Engineer: The target is an ATPase from unclassified Methylophaga, with this sequence: MSNIYGELITPDTLQIERTLPGPIERVWRYLTEPELRQKWLAAGPMELEMGGEVTLVFNNNSLTTAGDLPPEKYADYGGEHIVRGNITACDPPFLLSYTWPMGDNENSEVRFQLTEHGDKVRLTVTHSRLLKSEQKLSVAGGWHVHLEFLLAQLNNQTPPPFWATHTTLEAEYARLFK

The starting minibinder is: SIYELMTDEELDDALDATFEAFRAAERVAAEILEKDVDERSPKEQKRLEEAQKLITFLILTGHEIINILEAREAAQ

Modelled complex:
């Protein structure tokens, strides 16, 4: 039975997996093309080669409705915010990784690995070099809710409200990681 | 709401119960979603729709409980 929850596979590394509809090339496009990626994560260009620039333009309010508001701790992140990183691996359509600066942490890294399982695709997201408990909770809740939006997009379904889901999941992860 | 009448301990217990139900409902939905639409029985499709409605209800329930607990903490 698939576990849809993120796990700390080392003290510094969060991993979370999903089984997605195929084909693998479609899932790859949702990771790499700004117009598809913005439907579940973030817009912004990617230079798909080692050391290439990655710009992620988040607008999480655009994933939900006006009545669904971010909690106070994320009030400044509901609108546009930008993450800039660099490609650390790119092997289409199987592997994409890039750096993910967050606050004082310039070196965290996310890796997306795709494997084919019949007509389905297994996506493994691994976010490594997390320094603080707050980063681990934010990353776990964030990837969980964003991956639910990816799954909903690929299945043509409506996900739950983004901020309510994120707030609830972060609280659940705080209990699970104790 | 009924949650505003509860003690902090009762709310904490309700939140734990909400999370257990949420995980169970998500497991049901995930298992059915591993099948393509044309591979699901009508019973499985109905069960998926029920699980998805329950997931949304439980998210909103958890969110309400969390907001009440946070408001009480801020008032201390």
């Amino acid at each position: 039975m698939s576990n849809i929850y993120g796990e700390l596979i080392t003290p510094d590394t969060l991993q979370i997996e999903r089984t997605l509809p195929g084909p693998i090339e479609r899932v790859w496009r949702y990771l790499t093309e700004p117009e598809l990626r913005q439907k579940w994560l973030a817009a912004g260009p990617m230079e798909l080669e080692m050391g290439g620039e990655v710009t992620l333009v988040f607008n999480n309010n655009s994933l939900t409705t006006a009545g669904d508001l971010p909690p106070e701790k994320y009030a400044d992140y509901g609108g546009e915010h930008i993450v800039r990183g660099n490609i650390t691996a790119c092997d289409p359509p199987f592997l994409l990784s890039y750096t993910w600066p967050m606050g004082d942490n310039e070196n965290s890294e996310v890796r997306f690995q795709l494997t084919e399982h019949g007509d389905k695709v297994r996506l493994t997201v691994t976010h490594s070099r997390l320094l603080k408990s707050e980063q681990k909770l934010s990353v776990a809740g964030g990837w969980h809710v964003h991956l639910e939006f990816l799954l909903a997009q690929l299945n043509n379904q409506t996900p739950p409200p983004f901020w309510a889901t994120h707030t609830t999941l972060e609280a659940e992860y705080a209990r699970l990681f104790k | 709401s009924i949650y505003e009448l509860m003690t902090d301990e009762e709310l904490d217990d309700a939140l734990d119960a909400t999370f257990e139900a949420f995980r169970a409902a998500e497991r049901v939905a995930a298992e059915i979603l591993e099948k393509d639409v044309d591979e699901r029985s009508p019973k499985e499709q109905k069960r998926l729709e029920e699980a998805q409605k329950l997931i949304t209800f439980l998210i909103l329930t958890g969110h309400e409980i969390i907001n009440i607990l946070e408001a009480r903490e801020a008032a201390q």

Analyst: Every structure and binding outcome here is computed, and none is measured.

Engineer: Should the binder variant with D12N and F19I be considered a downgrade from the start?

Analyst: Yes, a large predicted downgrade, so the start remains the parent, the design each round builds on. On the binder's first helix, D12 forms a salt bridge with target R175, and F19 lies against target A171, E172 and R175. With the charge and the ring both removed, the binder cannot be placed reliably. Either loss could be responsible.

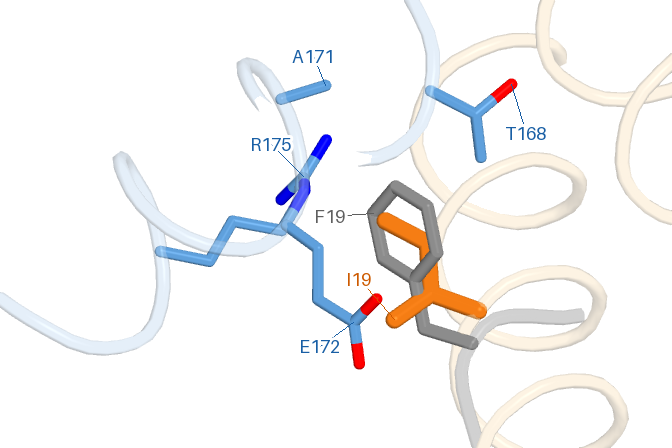
Binder F19I, with the old side chain gray, the new one orange, and target T168, A171, E172 and R175 blue. Here and below, any dashes link polar atoms that lie close in one sampled model; the description keeps to bonds found in a majority of the models.

Engineer: Where does K35E with V37P belong: stronger binder, weaker binder or no change?

Analyst: Stronger binder, as predicted, and it becomes the parent. Both positions are in the binder's loop. Position 35 grazes target K120 before and after, and P37 now brushes it too. Binder L33 gains contact with target N155, while binder D36 loses its salt bridge to K120. Proline may stiffen the loop and glutamate may suit the nearby lysine, but neither effect is isolated.

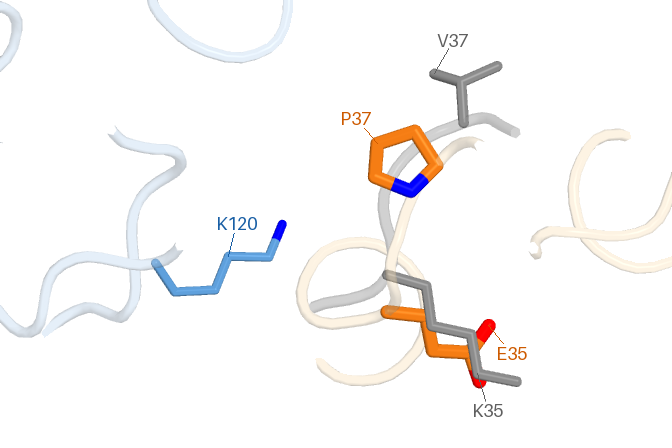
Binder K35E and V37P beside target K120.

Engineer: Any binding penalty from R27S?

Analyst: None is predicted, and no bonus either, so the parent keeps R27. This first-helix arginine rests against target M1, whereas serine only skims target M1 and I4. That contact seems to contribute little.

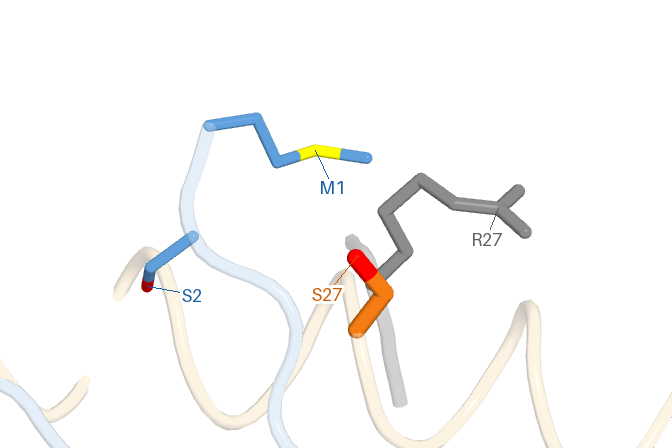
Binder R27S with target M1 and S2.

Engineer: Does E35K with T56E hurt or help binding?

Analyst: It hurts predicted binding badly, and no dependable placement emerges. In the parent, binder E35 lightly touches target K120, and T56, on the binder's second helix, grazes target P160 and P161. Since K35 merely restores the starting residue, a new charge beside those nonpolar prolines is the likelier problem, though the pair cannot establish that.

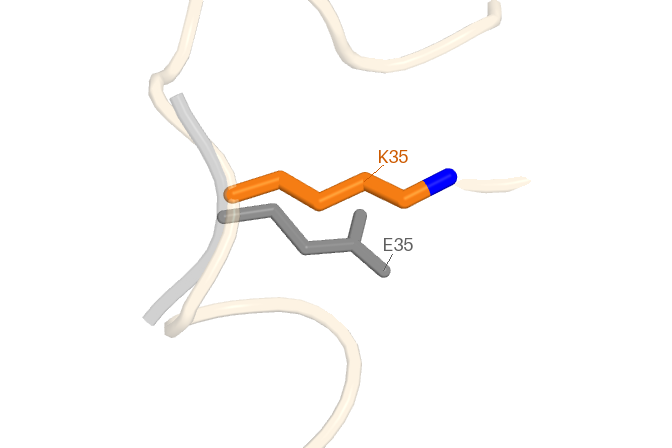
Binder E35K, laid onto the parent's pose, with no target residue close enough to draw.

Engineer: Can you tell me whether E26F with E31F improves or worsens binding?

Analyst: It worsens it in the predictions. On the first helix, binder E26 sits against target I4 and Y5 and hydrogen bonds to Y5 and H144, despite the target's acidic E148 nearby. F26 contacts I4 and E148 but cannot make those bonds. Binder F31 settles against target M1, which E31 hardly reaches, and binder F22 picks up target T168. The added nonpolar contact may not repay the lost polar bonds, but either substitution could carry the cost.

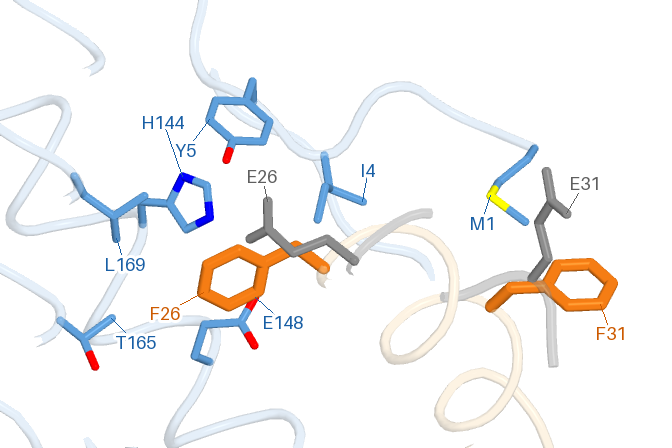
Binder E26F and E31F among target residues including M1, I4, Y5, H144 and E148.

Engineer: How does E26R alone compare with the parent?

Analyst: It probably underperforms, by a wide computed margin. Arginine keeps contact with target I4 and turns the like-charge pairing with target E148 into a salt bridge. However, it gives up the hydrogen bonds to target Y5 and H144 and approaches the target's positive R18. As with phenylalanine, the inference is that glutamate suits this whole neighborhood better, despite one unfavorable neighbor.

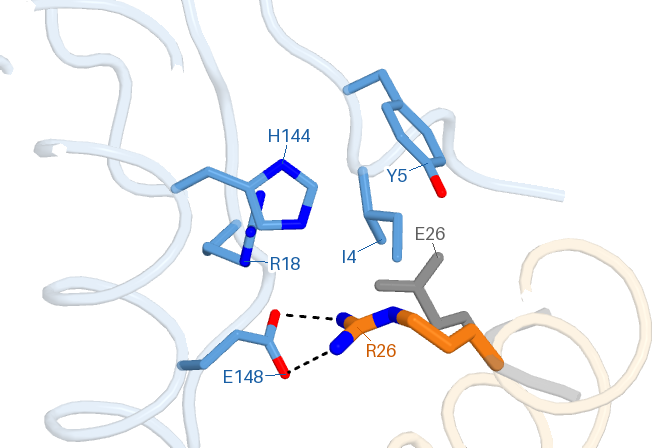
Binder E26R with target I4, Y5, R18, H144 and E148.

Engineer: Is R23L with E26A a downgrade from the parent?

Analyst: Yes, a steep predicted downgrade. Binder R23, on the first helix, leans on target Y5 and forms a salt bridge with target E172, while binder E26 bonds to target Y5 and H144. Leucine and alanine can supply none of those polar interactions, which may be why the variant has no trustworthy pose. Their separate costs are unknown.

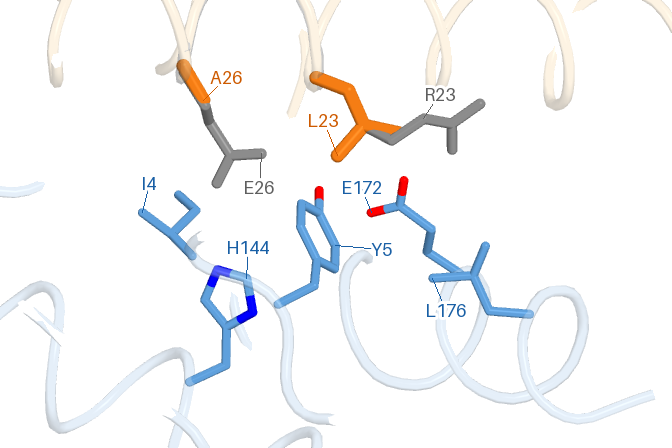
Binder R23L and E26A, laid onto the parent's pose, with target I4, Y5, H144, E172 and L176.

Engineer: Sort F19Q with P37W for me: stronger, weaker or unchanged?

Analyst: Much weaker, as modelled. Binder F19 spans T168, A171, E172 and R175 along a target helix. Glutamine hydrogen bonds to R175 but retains packing only with E172. In the binder's loop, W37 just brushes target K120, as proline does. Binder F22 gains target T168, and binder E26 no longer rests on target Y5. Losing the ring's broad coverage is a plausible cause, though the loop substitution may contribute.

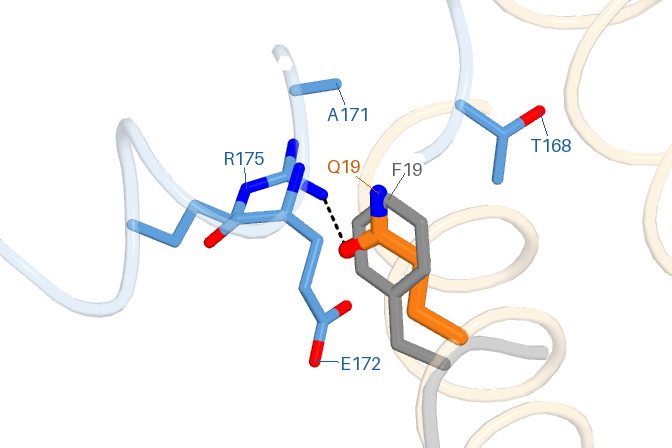
Binder F19Q with target T168, A171, E172 and R175.

Engineer: Is there a binding penalty from F19W?

Analyst: Yes, a heavy predicted penalty. Tryptophan still covers target A171, E172 and R175 and adds a hydrogen bond to the backbone of target T168. But the pose shifts: binder L15 leaves R175, and binder E26 loses its packing and hydrogen bond with target Y5. The site appears to suit phenylalanine's particular size and shape.

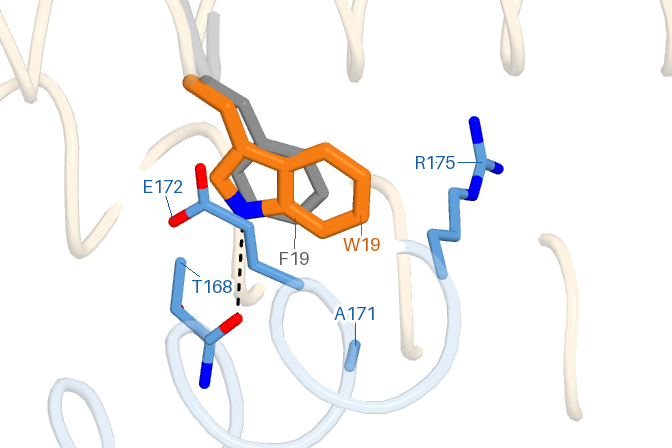
Binder F19W with target T168, A171, E172 and R175.

Engineer: Say whether I59L hurts or helps.

Analyst: It hurts, and the predicted loss is large. On the second helix, binder I59 fits against target A164 and T165, with a backbone hydrogen bond to target T168. Leucine contacts target P160, T165 and T168, losing A164 and that bond. The side chains are the same size, so the position of the branch probably matters.

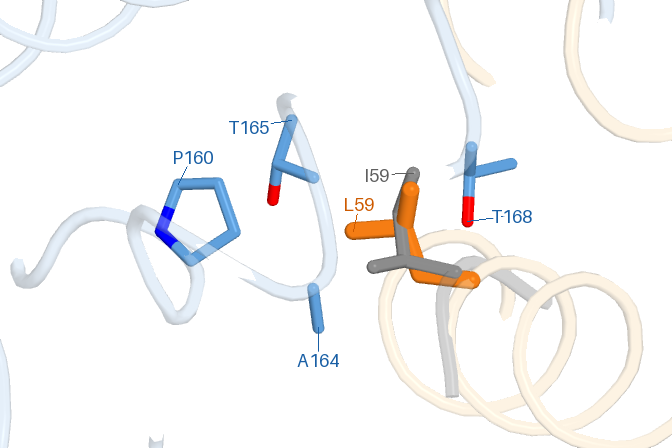
Binder I59L with target P160, A164, T165 and T168.

Engineer: Does F22A with G62A improve or worsen binding?

Analyst: It is expected to worsen it greatly. Binder F22, on the first helix, lies against target L169, while alanine makes no lasting contact. On the second helix, A62 presses on target T168, which glycine only grazes. Binder L33 gains target Q157, but binder E26 loses its hold on target Y5 and H144. A gap at 22 or crowding at 62 could each explain the result.

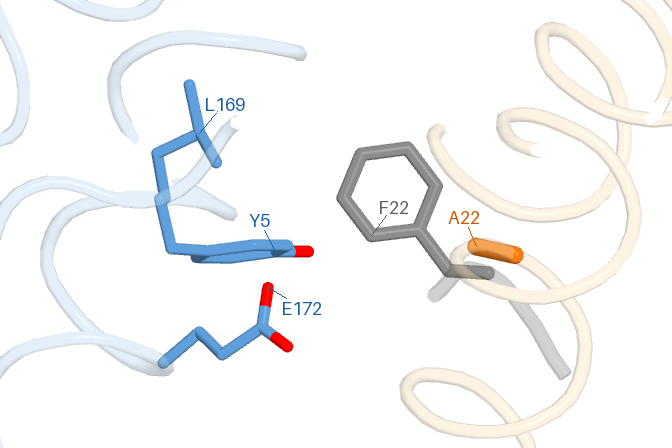
Binder F22A with target Y5, L169 and E172.

Engineer: Evaluate E31Q against the parent.

Analyst: It probably matches the parent in predicted binding and is not carried forward. Binder E31 only skims target M1 and S2. Glutamine finds no regular partner, and binder R27 comes off M1, again suggesting that this edge matters little.

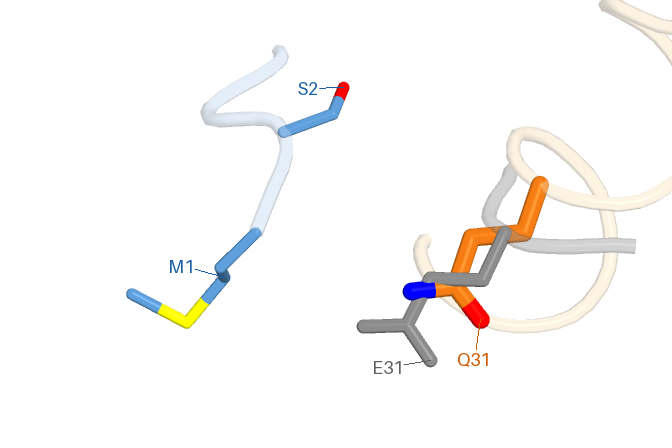
Binder E31Q with target M1 and S2.

Engineer: Should F22R count as a downgrade?

Analyst: No, it is a predicted upgrade and the new parent. Arginine trades nonpolar contact with target L169 for a hydrogen bond to target Y5 and a salt bridge with target E172. A long, positive side chain apparently uses polar partners that phenylalanine and alanine cannot. Binder L33 also gains target Q157. Binder E26 loses its contacts with target Y5 and H144 here too, so their loss alone cannot explain the earlier setbacks.

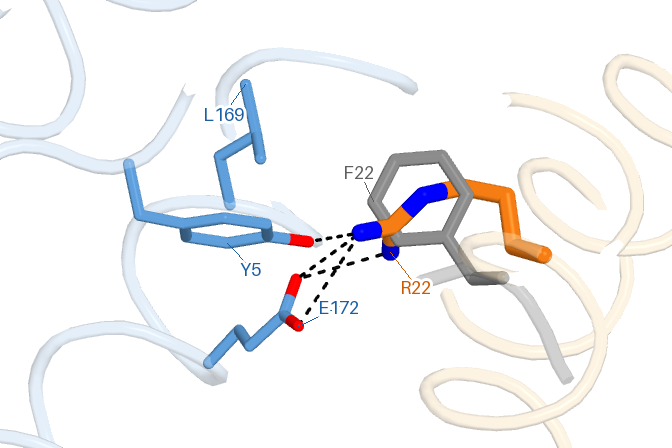
Binder F22R with target Y5, L169 and E172.

Engineer: Which bin takes R22K with H63L: stronger, weaker or no change?

Analyst: Stronger, by prediction, and both substitutions carry forward. Binder K22 keeps arginine's bonds to target Y5 and E172. On the second helix, L63 meets target A164 and T167 as histidine does, and may better suit their methyl groups. Binder E26 regains its packing and hydrogen bond with Y5, binder E34 bonds to target S2, and binder I59 loses contact with target P160. Neither substitution can take the credit alone.

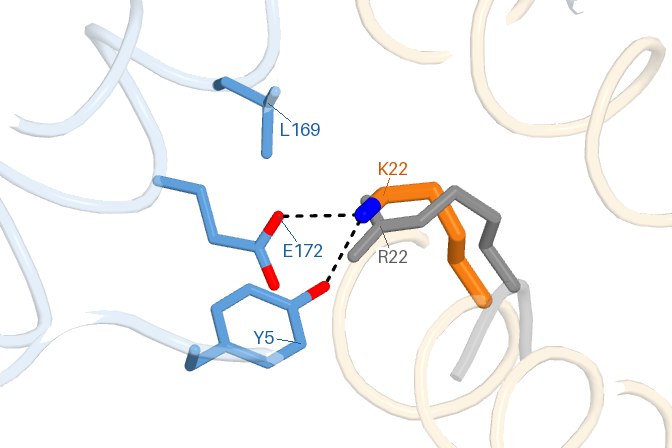
Binder R22K with target Y5, L169 and E172.

Engineer: Any penalty from L15W with E26M?

Analyst: Yes, a predicted penalty. On the first helix, binder L15 touches target R175, and tryptophan spreads onto target A171 and E172 as well. Binder F19 moves off A171 and R175 toward target Y5 and L176. Binder M26 contacts target I4 and H144 but lacks glutamate's bond to Y5. Binder K22 also loses its Y5 bond, though binder L33 gains target L151. Tryptophan may be displacing F19, but methionine could share the blame.

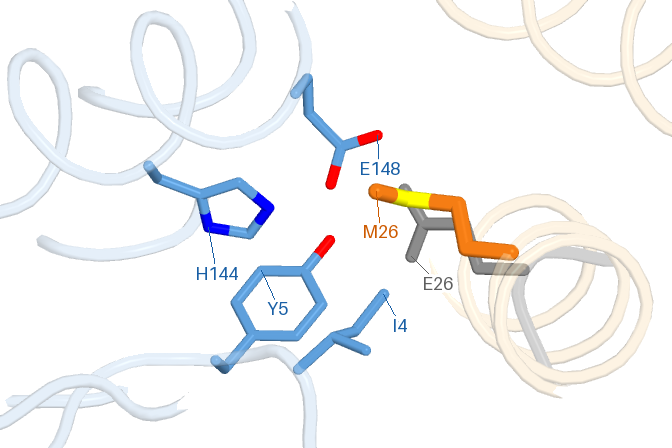
Binder E26M with target I4, Y5, H144 and E148.

Engineer: Do D12I and I59E together hurt or help?

Analyst: They hurt predicted binding severely, leaving the binder's position uncertain. Isoleucine cannot keep binder D12's salt bridge to target R175, and glutamate brings a charge to where binder I59 nestles against target A164 and T165. Both are plausible costs.

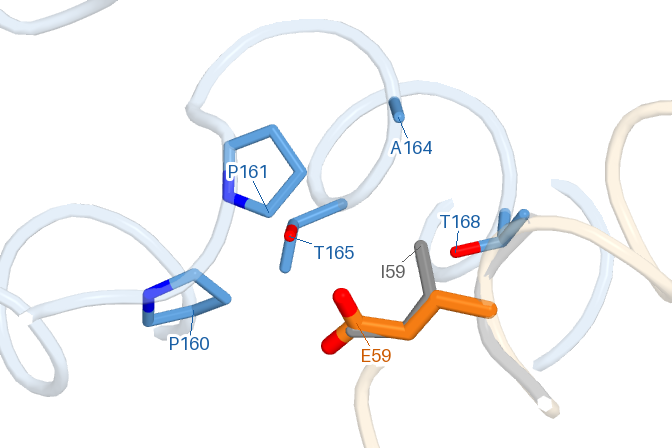
Binder I59E, laid onto the parent's pose, with target P160, P161, A164, T165 and T168.

Engineer: Can you tell me whether L15E with R27E improves or worsens binding?

Analyst: It worsens computed binding. Binder E15 keeps leucine's contact with target R175 and adds a salt bridge, while binder E27 still rests on target M1. Binder L33 gains target L151, and binder E39 comes near the like-charged target D119. That repulsion might contribute, but the contacts do not clearly explain the loss.

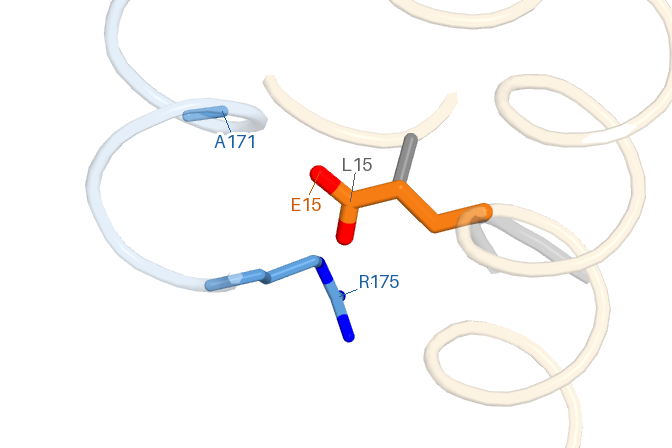
Binder L15E with target A171 and R175.

Engineer: Which design comes out best overall?

Analyst: The one from round fourteen, carrying F22K, K35E, V37P and H63L relative to the start. Its predicted binding is far better than the start's, and its interface is modelled with confidence. Its sequence is: SIYELMTDEELDDALDATFEAKRAAERVAAEILEEDPDERSPKEQKRLEEAQKLITFLILTGLEIINILEAREAAQ

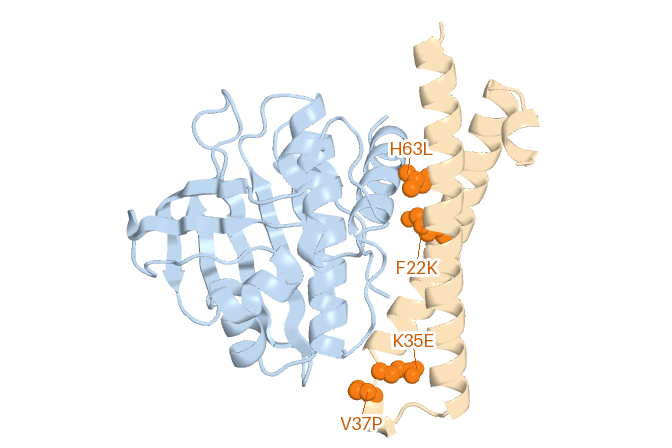
The final complex, with the target pale blue, the binder pale orange and side chains that differ from the start as orange spheres.

Engineer: What does this target want from a binder?

Analyst: The predictions favor closely fitted nonpolar side chains along the target helix from A164 to R175: phenylalanine at binder position 19 and isoleucine at 59, accompanied by binder L15, L63 and I66. Around them, they favor complementary charges. Binder D12 and D16 pair with target R175, long positive side chains at binder 22 and 23 reach target Y5 and E172, and binder E26 sits by target I4 and Y5. The binder's E35 and P37 are supported only as a pair, and L63 only alongside K22.

They disfavor tryptophan at binder 19, leucine at 59 and arginine at 26, each costly alone. Paired substitutions also caution against removing binder D12's charge or placing acids at 56 and 59. Binder positions 27 and 31 tolerate the neutral polar residues tried. An extra salt bridge or a larger ring does not by itself improve predicted binding, so each side chain is best judged against all its neighbors.